# Nanobody design against an Exiguobacterium DUF4258 protein

Target, a DUF4258 domain-containing protein from Exiguobacterium: MKQSTIINRRKSALKRRISLINLTNDINFKRCIATNHAIVRFIERINPQACRITADHAIQHAFKNAEYVGRHVNEAGEPSRVYRNGALIMRLALHENVVITVFAK

Starting nanobody, numbered sequentially along the chain: QVQLQESGGGLVQPGGSLRLSCAASGFTSGPFAMGWFRQAPGKEREFVAASARYLGKTNYADSVKGRFTISTDNAKNTVYLQMNSLNSGDTAVYYCAASTNFFVELDDEEKYKYWGQGTQVTVSS

Structure prediction before any mutation:
């Protein structure tokens, strides 16, 4: 077995372990993934001076302390989950902790 | 259990300086906003300064602008208040306050759910 094959097997195993840890963290610590659209909306609606990394961290931070509000169905009949952290509203995909958009009330 | 621990209060002469610190513990991801309020004897508690993560924003009461500087160490969940050019009107109990909830009006006392016990600052000759 070539040494490059052994190294590639080790990298693959590490990648699987990192993916499993991230999934466990999402379930246990109320983690989310922010879409590009959500990041753009945060910058447009909340903090126009934020960079994308700052916007992503803000959405992650807000979701960890957010409360479930209910479901929202758009004009096309597509459902989403709604979470709130104070004035910040986050809409999520139905089956994944993926933040689709954000806005302030 | 959430705790805010203030330090740095004391007695100082007019024109002097003090630095207050407030360390927050027990928050899962740290507070969203931290700030300082103060209450002089016989007066209502008033806003002094606050900083919020991710808003790129600090806010100061008009009476302290240019003299006080708020700063944060987010890795330690700690907020500082550098108070310069102190005068007798700055004598008060200073309270650290924190919130995990997002809000924009940083001087809104009702948005801060967590409070320290206060630290006395006395400016006298």
């Amino acid at each position: 077995m070539k040494q490059s094959t052994i190294i590639n097997r080790r990298k693959s195993a590490l990648k699987r372990r990192i993916s499993l840890i991230n999934l466990t963290n999402d379930i246990n610590f109320k983690r989310c993934i922010a879409t590009n659209h959500a990041i753009v909306r945060f910058i447009e609606r909340i903090n126009p001076q934020a960079c994308r990394i700052t916007a992503d961290h803000a959405i992650q931070h807000a979701f960890k302390n957010a409360e479930y509000v209910g479901r929202h169905v758009n004009e096309a009949g597509e459902p989403s989950r709604v979470y709130r952290n104070g004035a910040l509203i986050m809409r999520l995909a139905l089956h994944e902790n993926v933040v689709i958009t954000v806005f302030a009330k | 259990q959430v705790q805010l621990q203030e330090s740095g209060g004391g007695l100082v002469q007019p024109g002097g300086s003090l630095r207050l610190s407030c360390a927050a513990s027990g928050f899962t991801s740290g507070p969203f906003a931290m700030g300082w309020f103060r209450q002089a004897p016989g007066k209502e508690r008033e806003f002094v300064a606050a900083s919020a993560r991710y808003l790129g924003k600090t806010n100061y009461a008009d009476s302290v602008k240019g003299r006080f500087t708020i700063s944060t160490d987010n890795a330690k969940n700690t907020v500082y208040l550098q108070m310069n050019s102190l005068n007798s009107g700055d004598t008060a109990v200073y309270y650290c306050a924190a919130s995990t909830n997002f809000f924009v009006e940083l001087d809104d006392e009702e948005k801060y759910k967590y409070w320290g016990q206060g630290t006395q600052v006395t400016v006298s000759s």

All structures and binding effects described here were predicted by computation rather than measured in a laboratory.

## Round 1

The nanobody received S to N at position 29 in CDR1 and L to Q at position 55 in CDR2. S29 had rested against target H61, while L55 had grazed target I46 and N47. Predicted affinity was far lower, so the starting design remained the parent sequence. No reliable binding pose emerged, leaving it unclear which new amide side chain was responsible.

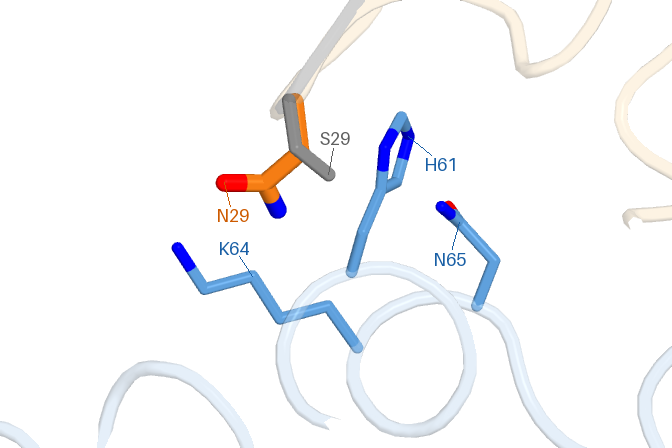
S to N at position 29, overlaid on the parent's pose, with the old side chain gray, the new one orange and target H61, K64 and N65 blue. Dashes in these pictures mark polar contacts in a single prediction; the text goes by what most predictions agree on, which may be fewer bonds.

## Round 2

The mutations were F to L at position 32 in CDR1 and E to R at position 109 in CDR3. F32 had only brushed target H61, and E109 had made no lasting contact. The variant was a better predicted binder and became the parent sequence. L32 packed against target H61, whereas R109 stayed off the interface. The smaller leucine may fit more easily beside the histidine ring, though the charge reversal could also have contributed.

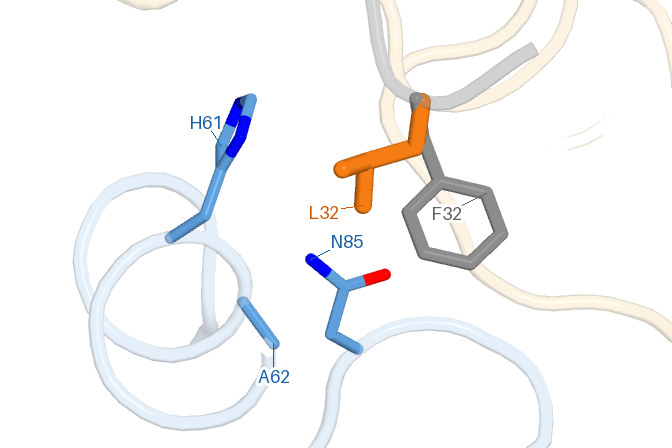
F to L at position 32, with target H61, A62 and N85.

## Round 3

This round paired L to H at position 55 with N to H at position 101 in CDR3. L55 had lightly touched target I46 and N47, and N101 had lain against target G86. Together they were predicted to diminish binding greatly, and neither was kept. The complex could not be modelled with confidence. A ring at position 101 might crowd the target backbone, but that mutation was not tested alone.

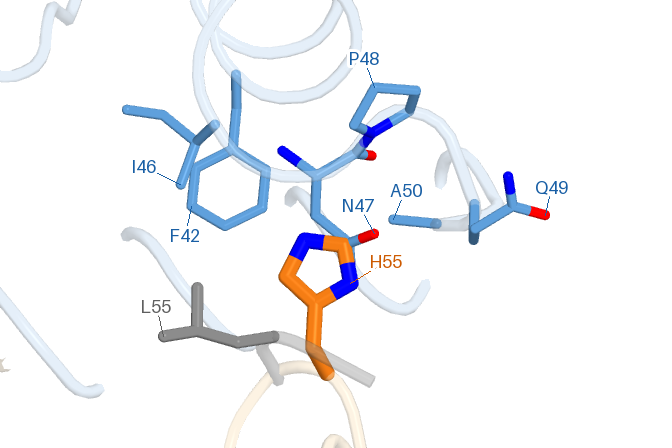
L to H at position 55, overlaid on the parent's pose, with target F42, I46 and N47 to A50.

## Round 4

Adjacent CDR1 residues changed: G to Y at position 30 and P to T at position 31. G30 had formed a backbone hydrogen bond with target H61, which P31 had scarcely reached. The result was a much poorer predicted binder and was dropped. Its pose was uncertain. Glycine permits unusual backbone angles and proline restricts them, so replacing both may have reshaped the loop.

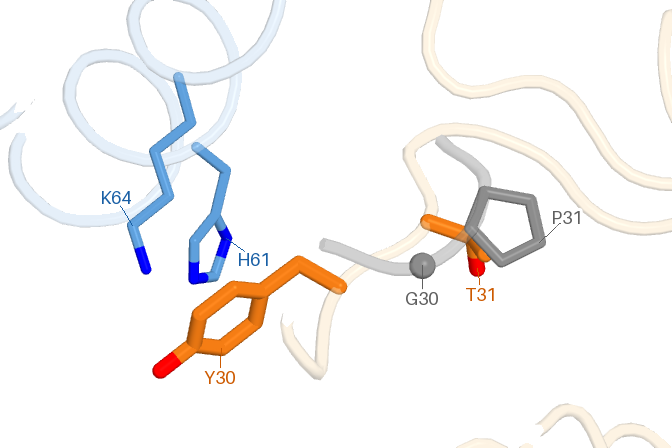
G to Y at position 30 and P to T at position 31, with target H61 and K64.

## Round 5

Y to D at position 54 came with F to N at position 102. Y54 had packed against target H57, A58 and H61, with a hydrogen bond to H61 and a backbone one to target N47. F102 had contacted target A62 and L88 and made backbone hydrogen bonds with target N85 and A87. Predicted affinity was much lower, and the parent sequence stood. No dependable pose was found; small polar side chains probably could not replace the packing of two aromatic rings.

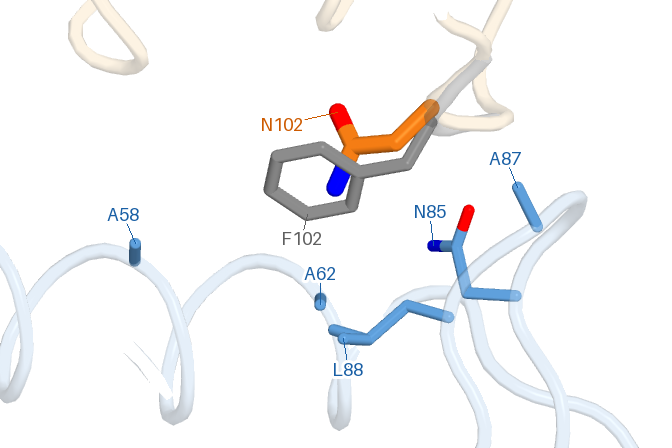
F to N at position 102, overlaid on the parent's pose, with target A58, A62, N85, A87 and L88.

## Round 6

The variant carried P to T at position 31 and F to I at position 102. P31 had grazed target H61, while F102 had lain against target A62 and L88 and hydrogen-bonded to target N85 and A87. The pair was predicted to diminish binding sharply and was discarded. With the pose unresolved, either the loss of a rigid proline or the exchange of a flat ring for a branched chain could have been the cause.

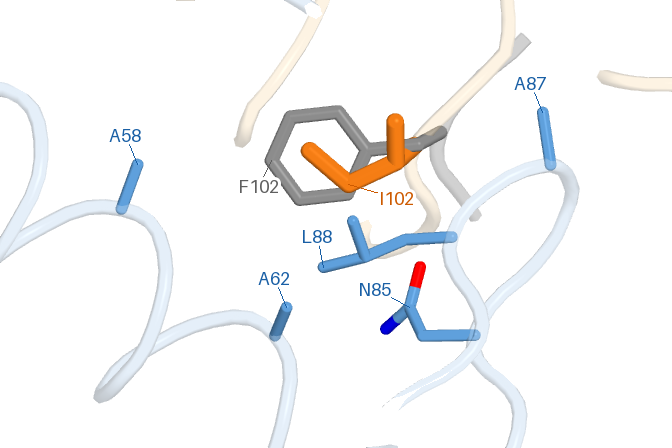
F to I at position 102, with target A58, A62, N85, A87 and L88.

## Round 7

The only mutation was V to L at position 104, a CDR3 site with no persistent target contact. This made a far poorer predicted binder, and the parent sequence kept valine. The variant could not be placed reliably on the target. The contacts did not explain the loss, which may reflect how leucine affected this particular version of the loop.

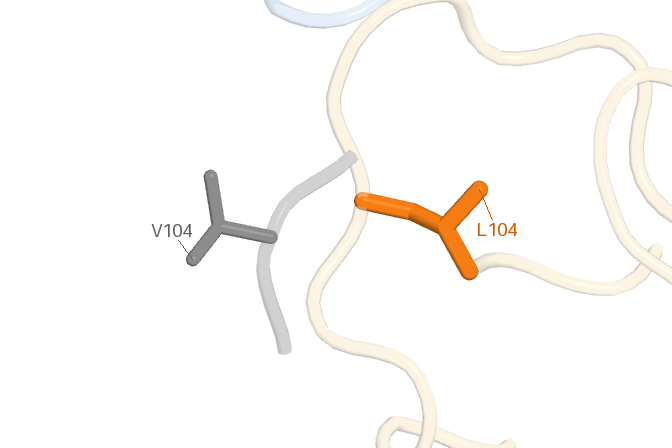
V to L at position 104, overlaid on the parent's pose, with no target residue close enough to draw.

## Round 8

R to M at position 53 in CDR2 was combined with N to T at position 101. R53 had leaned on target H61, and N101 on target G86. Predicted affinity was far lower, so both were set aside. No trustworthy complex emerged. Methionine lacks arginine's flat, charged tip, and threonine branches next to the backbone; either difference might have disturbed the fit.

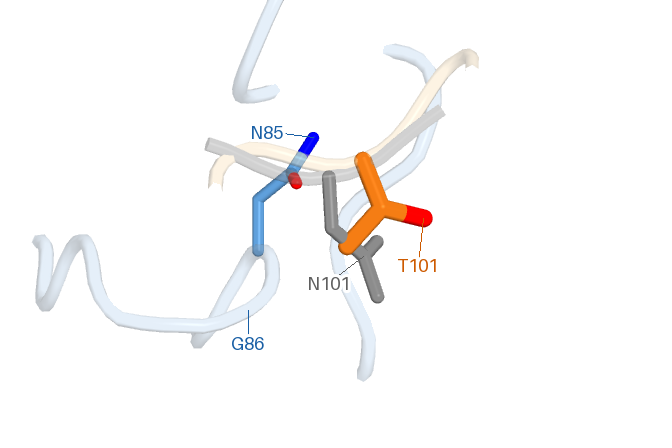
N to T at position 101, with target N85 and G86.

## Round 9

CDR3 received N to G at position 101 and D to P at position 108. N101 had packed against target G86, whereas D108 had had no stable partner on the target. The mutations were predicted to boost binding, and both entered the parent sequence.

G101 only brushed target N85, but its neighbours gained contacts. Binder F102 lost target A62 and picked up packing with target I46 and N85, while binder F103 settled against target G86. Glycine may have let the loop seat its aromatic residues more closely, although stiffening by proline could also have helped.

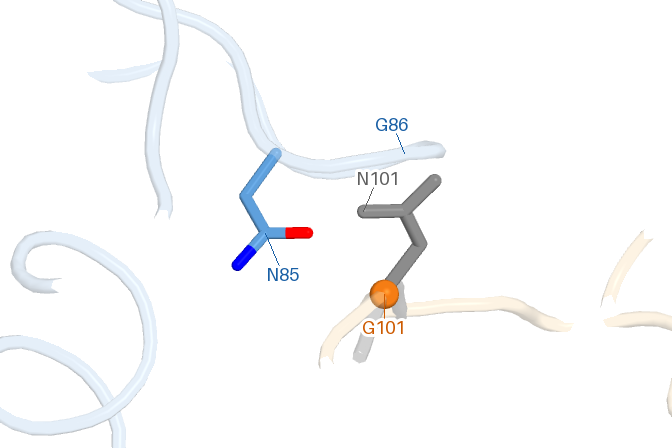
N to G at position 101, with target N85 and G86.

## Round 10

Y to H at position 54 accompanied a reversion, G to N at position 101. Y54 had covered target H57, A58 and H61 and hydrogen-bonded to target N47 and H61; G101 had just reached target N85. The variant was a much poorer predicted binder and was not retained. It had no well-defined pose. Histidine may be too short to reproduce tyrosine's contacts, and asparagine may have undone the CDR3 rearrangement.

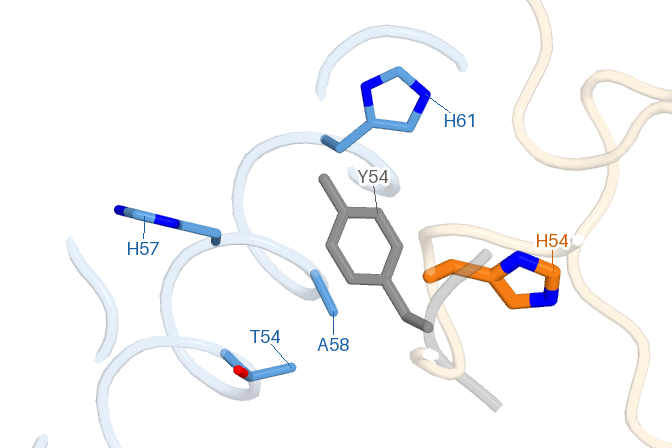
Y to H at position 54, with target T54, H57, A58 and H61.

## Round 11

The mutations were P to L at position 31 and T to M at position 100. P31 had lightly touched target H61, while T100 had packed against target N65 and made a backbone hydrogen bond with target N85. They were predicted to diminish binding greatly, leaving the parent sequence unchanged.

M100 kept the packing but lost the bond, and L31 made no lasting contact. Target H61 lost its packing with binder S29 and its hydrogen bonds with binder G30 and Y54. Meanwhile, binder Y54 gained target T54, and binder L55 gained target F42 and I46. The nanobody appeared to have shifted, with the added packing failing to offset the lost bonds.

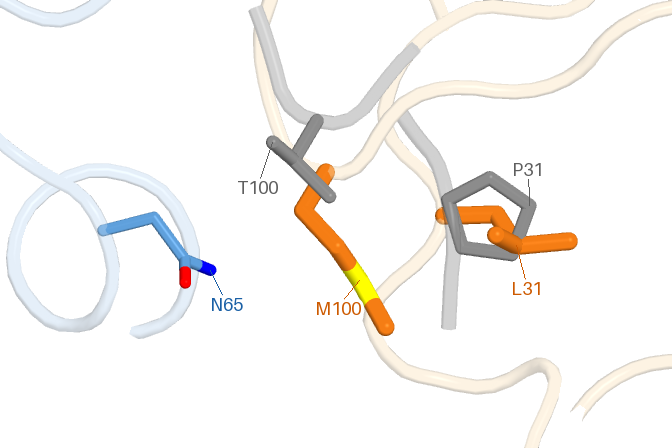
T to M at position 100 and P to L at position 31, with target N65.

## Round 12

F to L at position 102 was paired with F to R at position 103. F102 had nestled among target F42, I46, N85 and L88, with backbone hydrogen bonds to target N85 and A87. F103 had rested on target G86. Predicted affinity was much lower, and neither mutation went forward. The pose was unreliable, but removing both rings and adding a charge plausibly weakened the loop's hydrophobic packing.

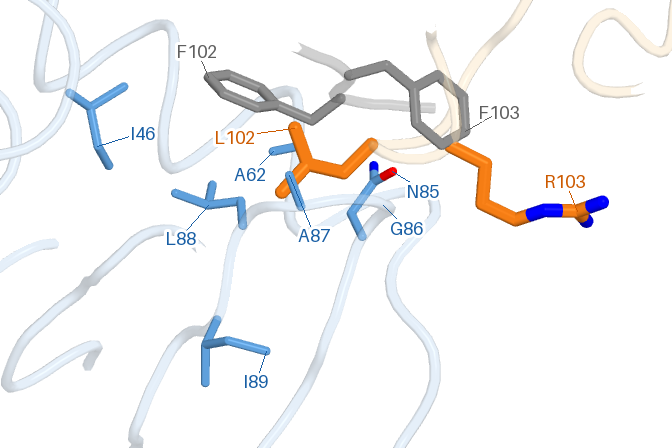
F to L at position 102 and F to R at position 103, overlaid on the parent's pose, with target I46, A62 and N85 to I89.

## Round 13

V to L at position 104 was tried again, now in a loop containing G101 and P108, where V104 had made glancing contact with target A87. This time the mutation was predicted to boost binding and joined the parent sequence.

Binder L104 lightly touched target A87 and A104. Binder L55 gained a backbone hydrogen bond with target N47, while binder S29 stopped packing against target H61. The contrast with round 7 suggested that the longer side chain was useful only after the round 9 mutations had repositioned CDR3.

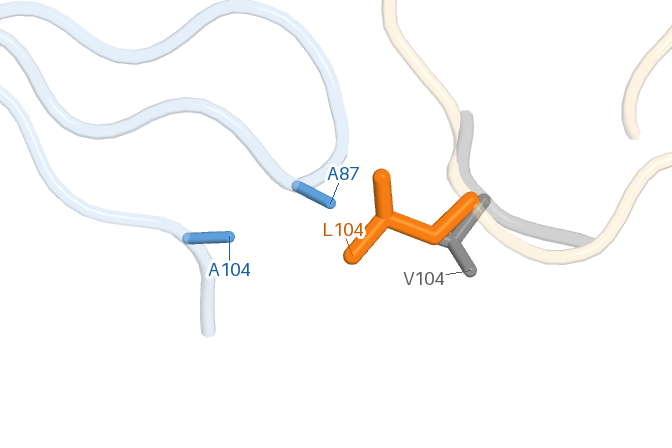
V to L at position 104, with target A87 and A104.

## Round 14

This round combined R to N at position 53 with G to A at position 101. R53 had packed against target H61, and G101 had grazed target N85. A far poorer predicted binder resulted, and it was dropped.

N53 traded its packing for a backbone hydrogen bond with target N47, while binder L55 lost its own bond to that residue and binder Y54 lost target H57. A101 still grazed target N85; binder F102 gained packing with target A87, but binder F103 left target G86. Both loops seemed disturbed, so neither the shorter side chain nor the added methyl could be blamed alone.

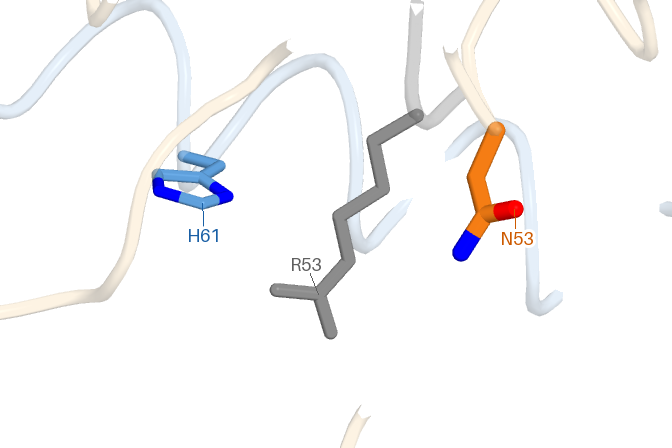
R to N at position 53, with target H61.

## Round 15

The nanobody received G to D at position 101 and F to N at position 102. G101 had brushed target N85, while F102 had contacted target F42, I46, N85 and L88 and paired its backbone with target A87. Predicted affinity was far lower, and the parent sequence stood. No convincing pose was obtained. As in round 5, asparagine probably suited this largely hydrophobic patch poorly, and the neighbouring charge may have added to the cost.

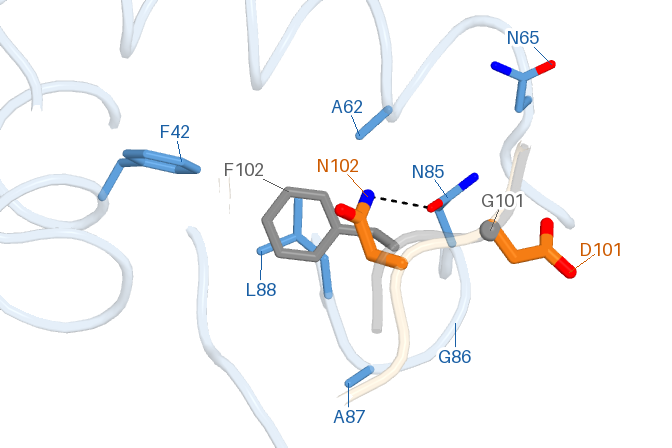
F to N at position 102 and G to D at position 101, with target F42, A62, N65 and N85 to L88.

## Round 16

A single mutation, G to N at position 30, replaced a residue that had made a backbone hydrogen bond with target H61. It was predicted to diminish binding sharply and was rejected. N30 only skimmed target H61, and binder S29 also lost a backbone hydrogen bond to that histidine. Glycine probably allowed a loop shape that supported both bonds, consistent with round 4.

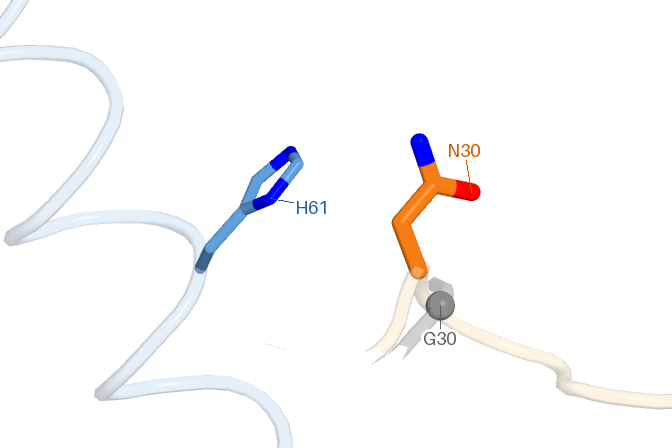
G to N at position 30, with target H61.

## Round 17

R to L at position 53 came with F to Y at position 102. R53 had lain against target H61, and F102 against target F42, I46, N85 and L88, alongside its backbone hydrogen bonds. The variant was a much poorer predicted binder and was set aside. Its placement was uncertain. Burying a tyrosine hydroxyl among nonpolar residues could be costly, but so could losing the arginine.

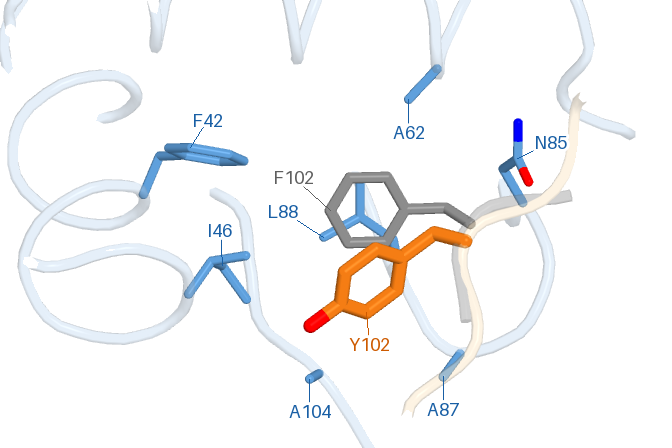
F to Y at position 102, with target F42, I46, A62, N85, A87, L88 and A104.

## Round 18

The mutations were L to Y at position 32 and F to W at position 102. L32 had packed against target H61 and A62, and F102 against target F42, I46, N85 and L88. Predicted affinity was much lower, so neither was kept.

W102 retained the backbone hydrogen bonds, lost target I46, reached target A58 and A62, and hydrogen-bonded to target H61. Y32, however, made only faint contact with target H61. Binder R53 lost that histidine, and binder S29 lost both its bond to it and its packing with target K64. The two larger rings may have pushed neighbouring binder residues off the target helix.

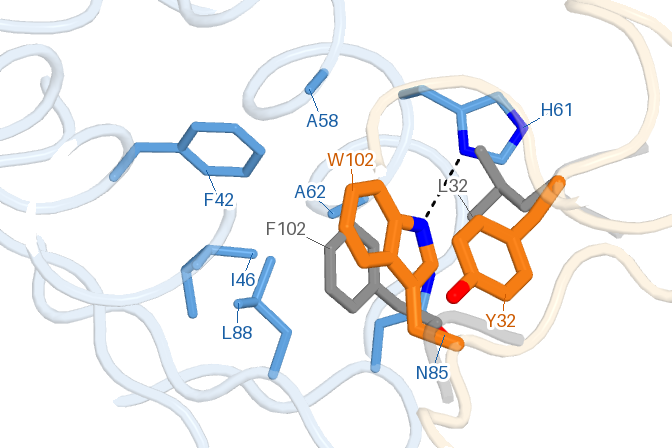
F to W at position 102 and L to Y at position 32, with target F42, I46, A58, H61, A62, N85 and L88.

## Final design

The best design came from round 13 and was a far better predicted binder than the start. It carried F to L at position 32, N to G at position 101, V to L at position 104, D to P at position 108 and E to R at position 109.

Final nanobody: QVQLQESGGGLVQPGGSLRLSCAASGFTSGPLAMGWFRQAPGKEREFVAASARYLGKTNYADSVKGRFTISTDNAKNTVYLQMNSLNSGDTAVYYCAASTGFFLELDPREKYKYWGQGTQVTVSS

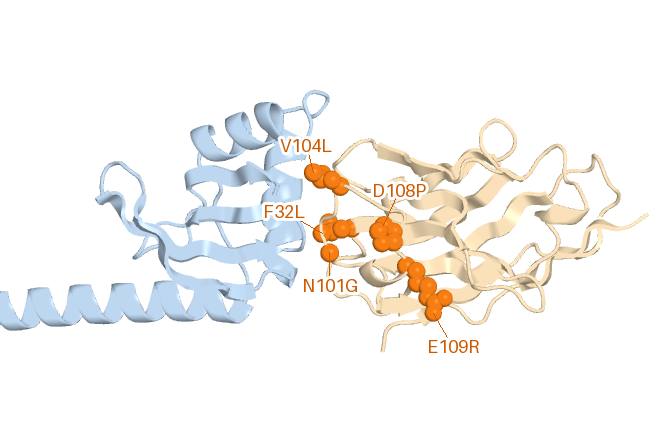
The whole final complex, with the target pale blue, the binder pale orange and side chains that differ from the start as orange spheres.

## What this target wants from a binder

The predictions favored surrounding target H61 with CDR1 and CDR2. On the binder, that meant backbone hydrogen bonds from S29 and G30, a compact hydrophobic L32, a long R53, and a Y54 able both to pack along the helix and to hydrogen-bond. Of these, only the preference for glycine at position 30 was tested in isolation. Binder Y54 and L55 also made backbone hydrogen bonds with target N47.

In CDR3, the predictions favored phenylalanine at position 102, with its ring against target F42, I46 and L88 and backbone hydrogen bonds to target N85 and A87. Binder T100 added another bond to target N85, and aromatic F103 covered target G86. Glycine at position 101 was favored together with proline at 108, and leucine at 104 raised predicted affinity only with that pair present.

The predictions argued against adding a side chain at position 30, replacing binder P31, R53 or Y54, or making position 102 polar, aliphatic or larger, although most of this evidence came from paired mutations. Extra packing was not favored when it came at the expense of the existing hydrogen bonds around target H61.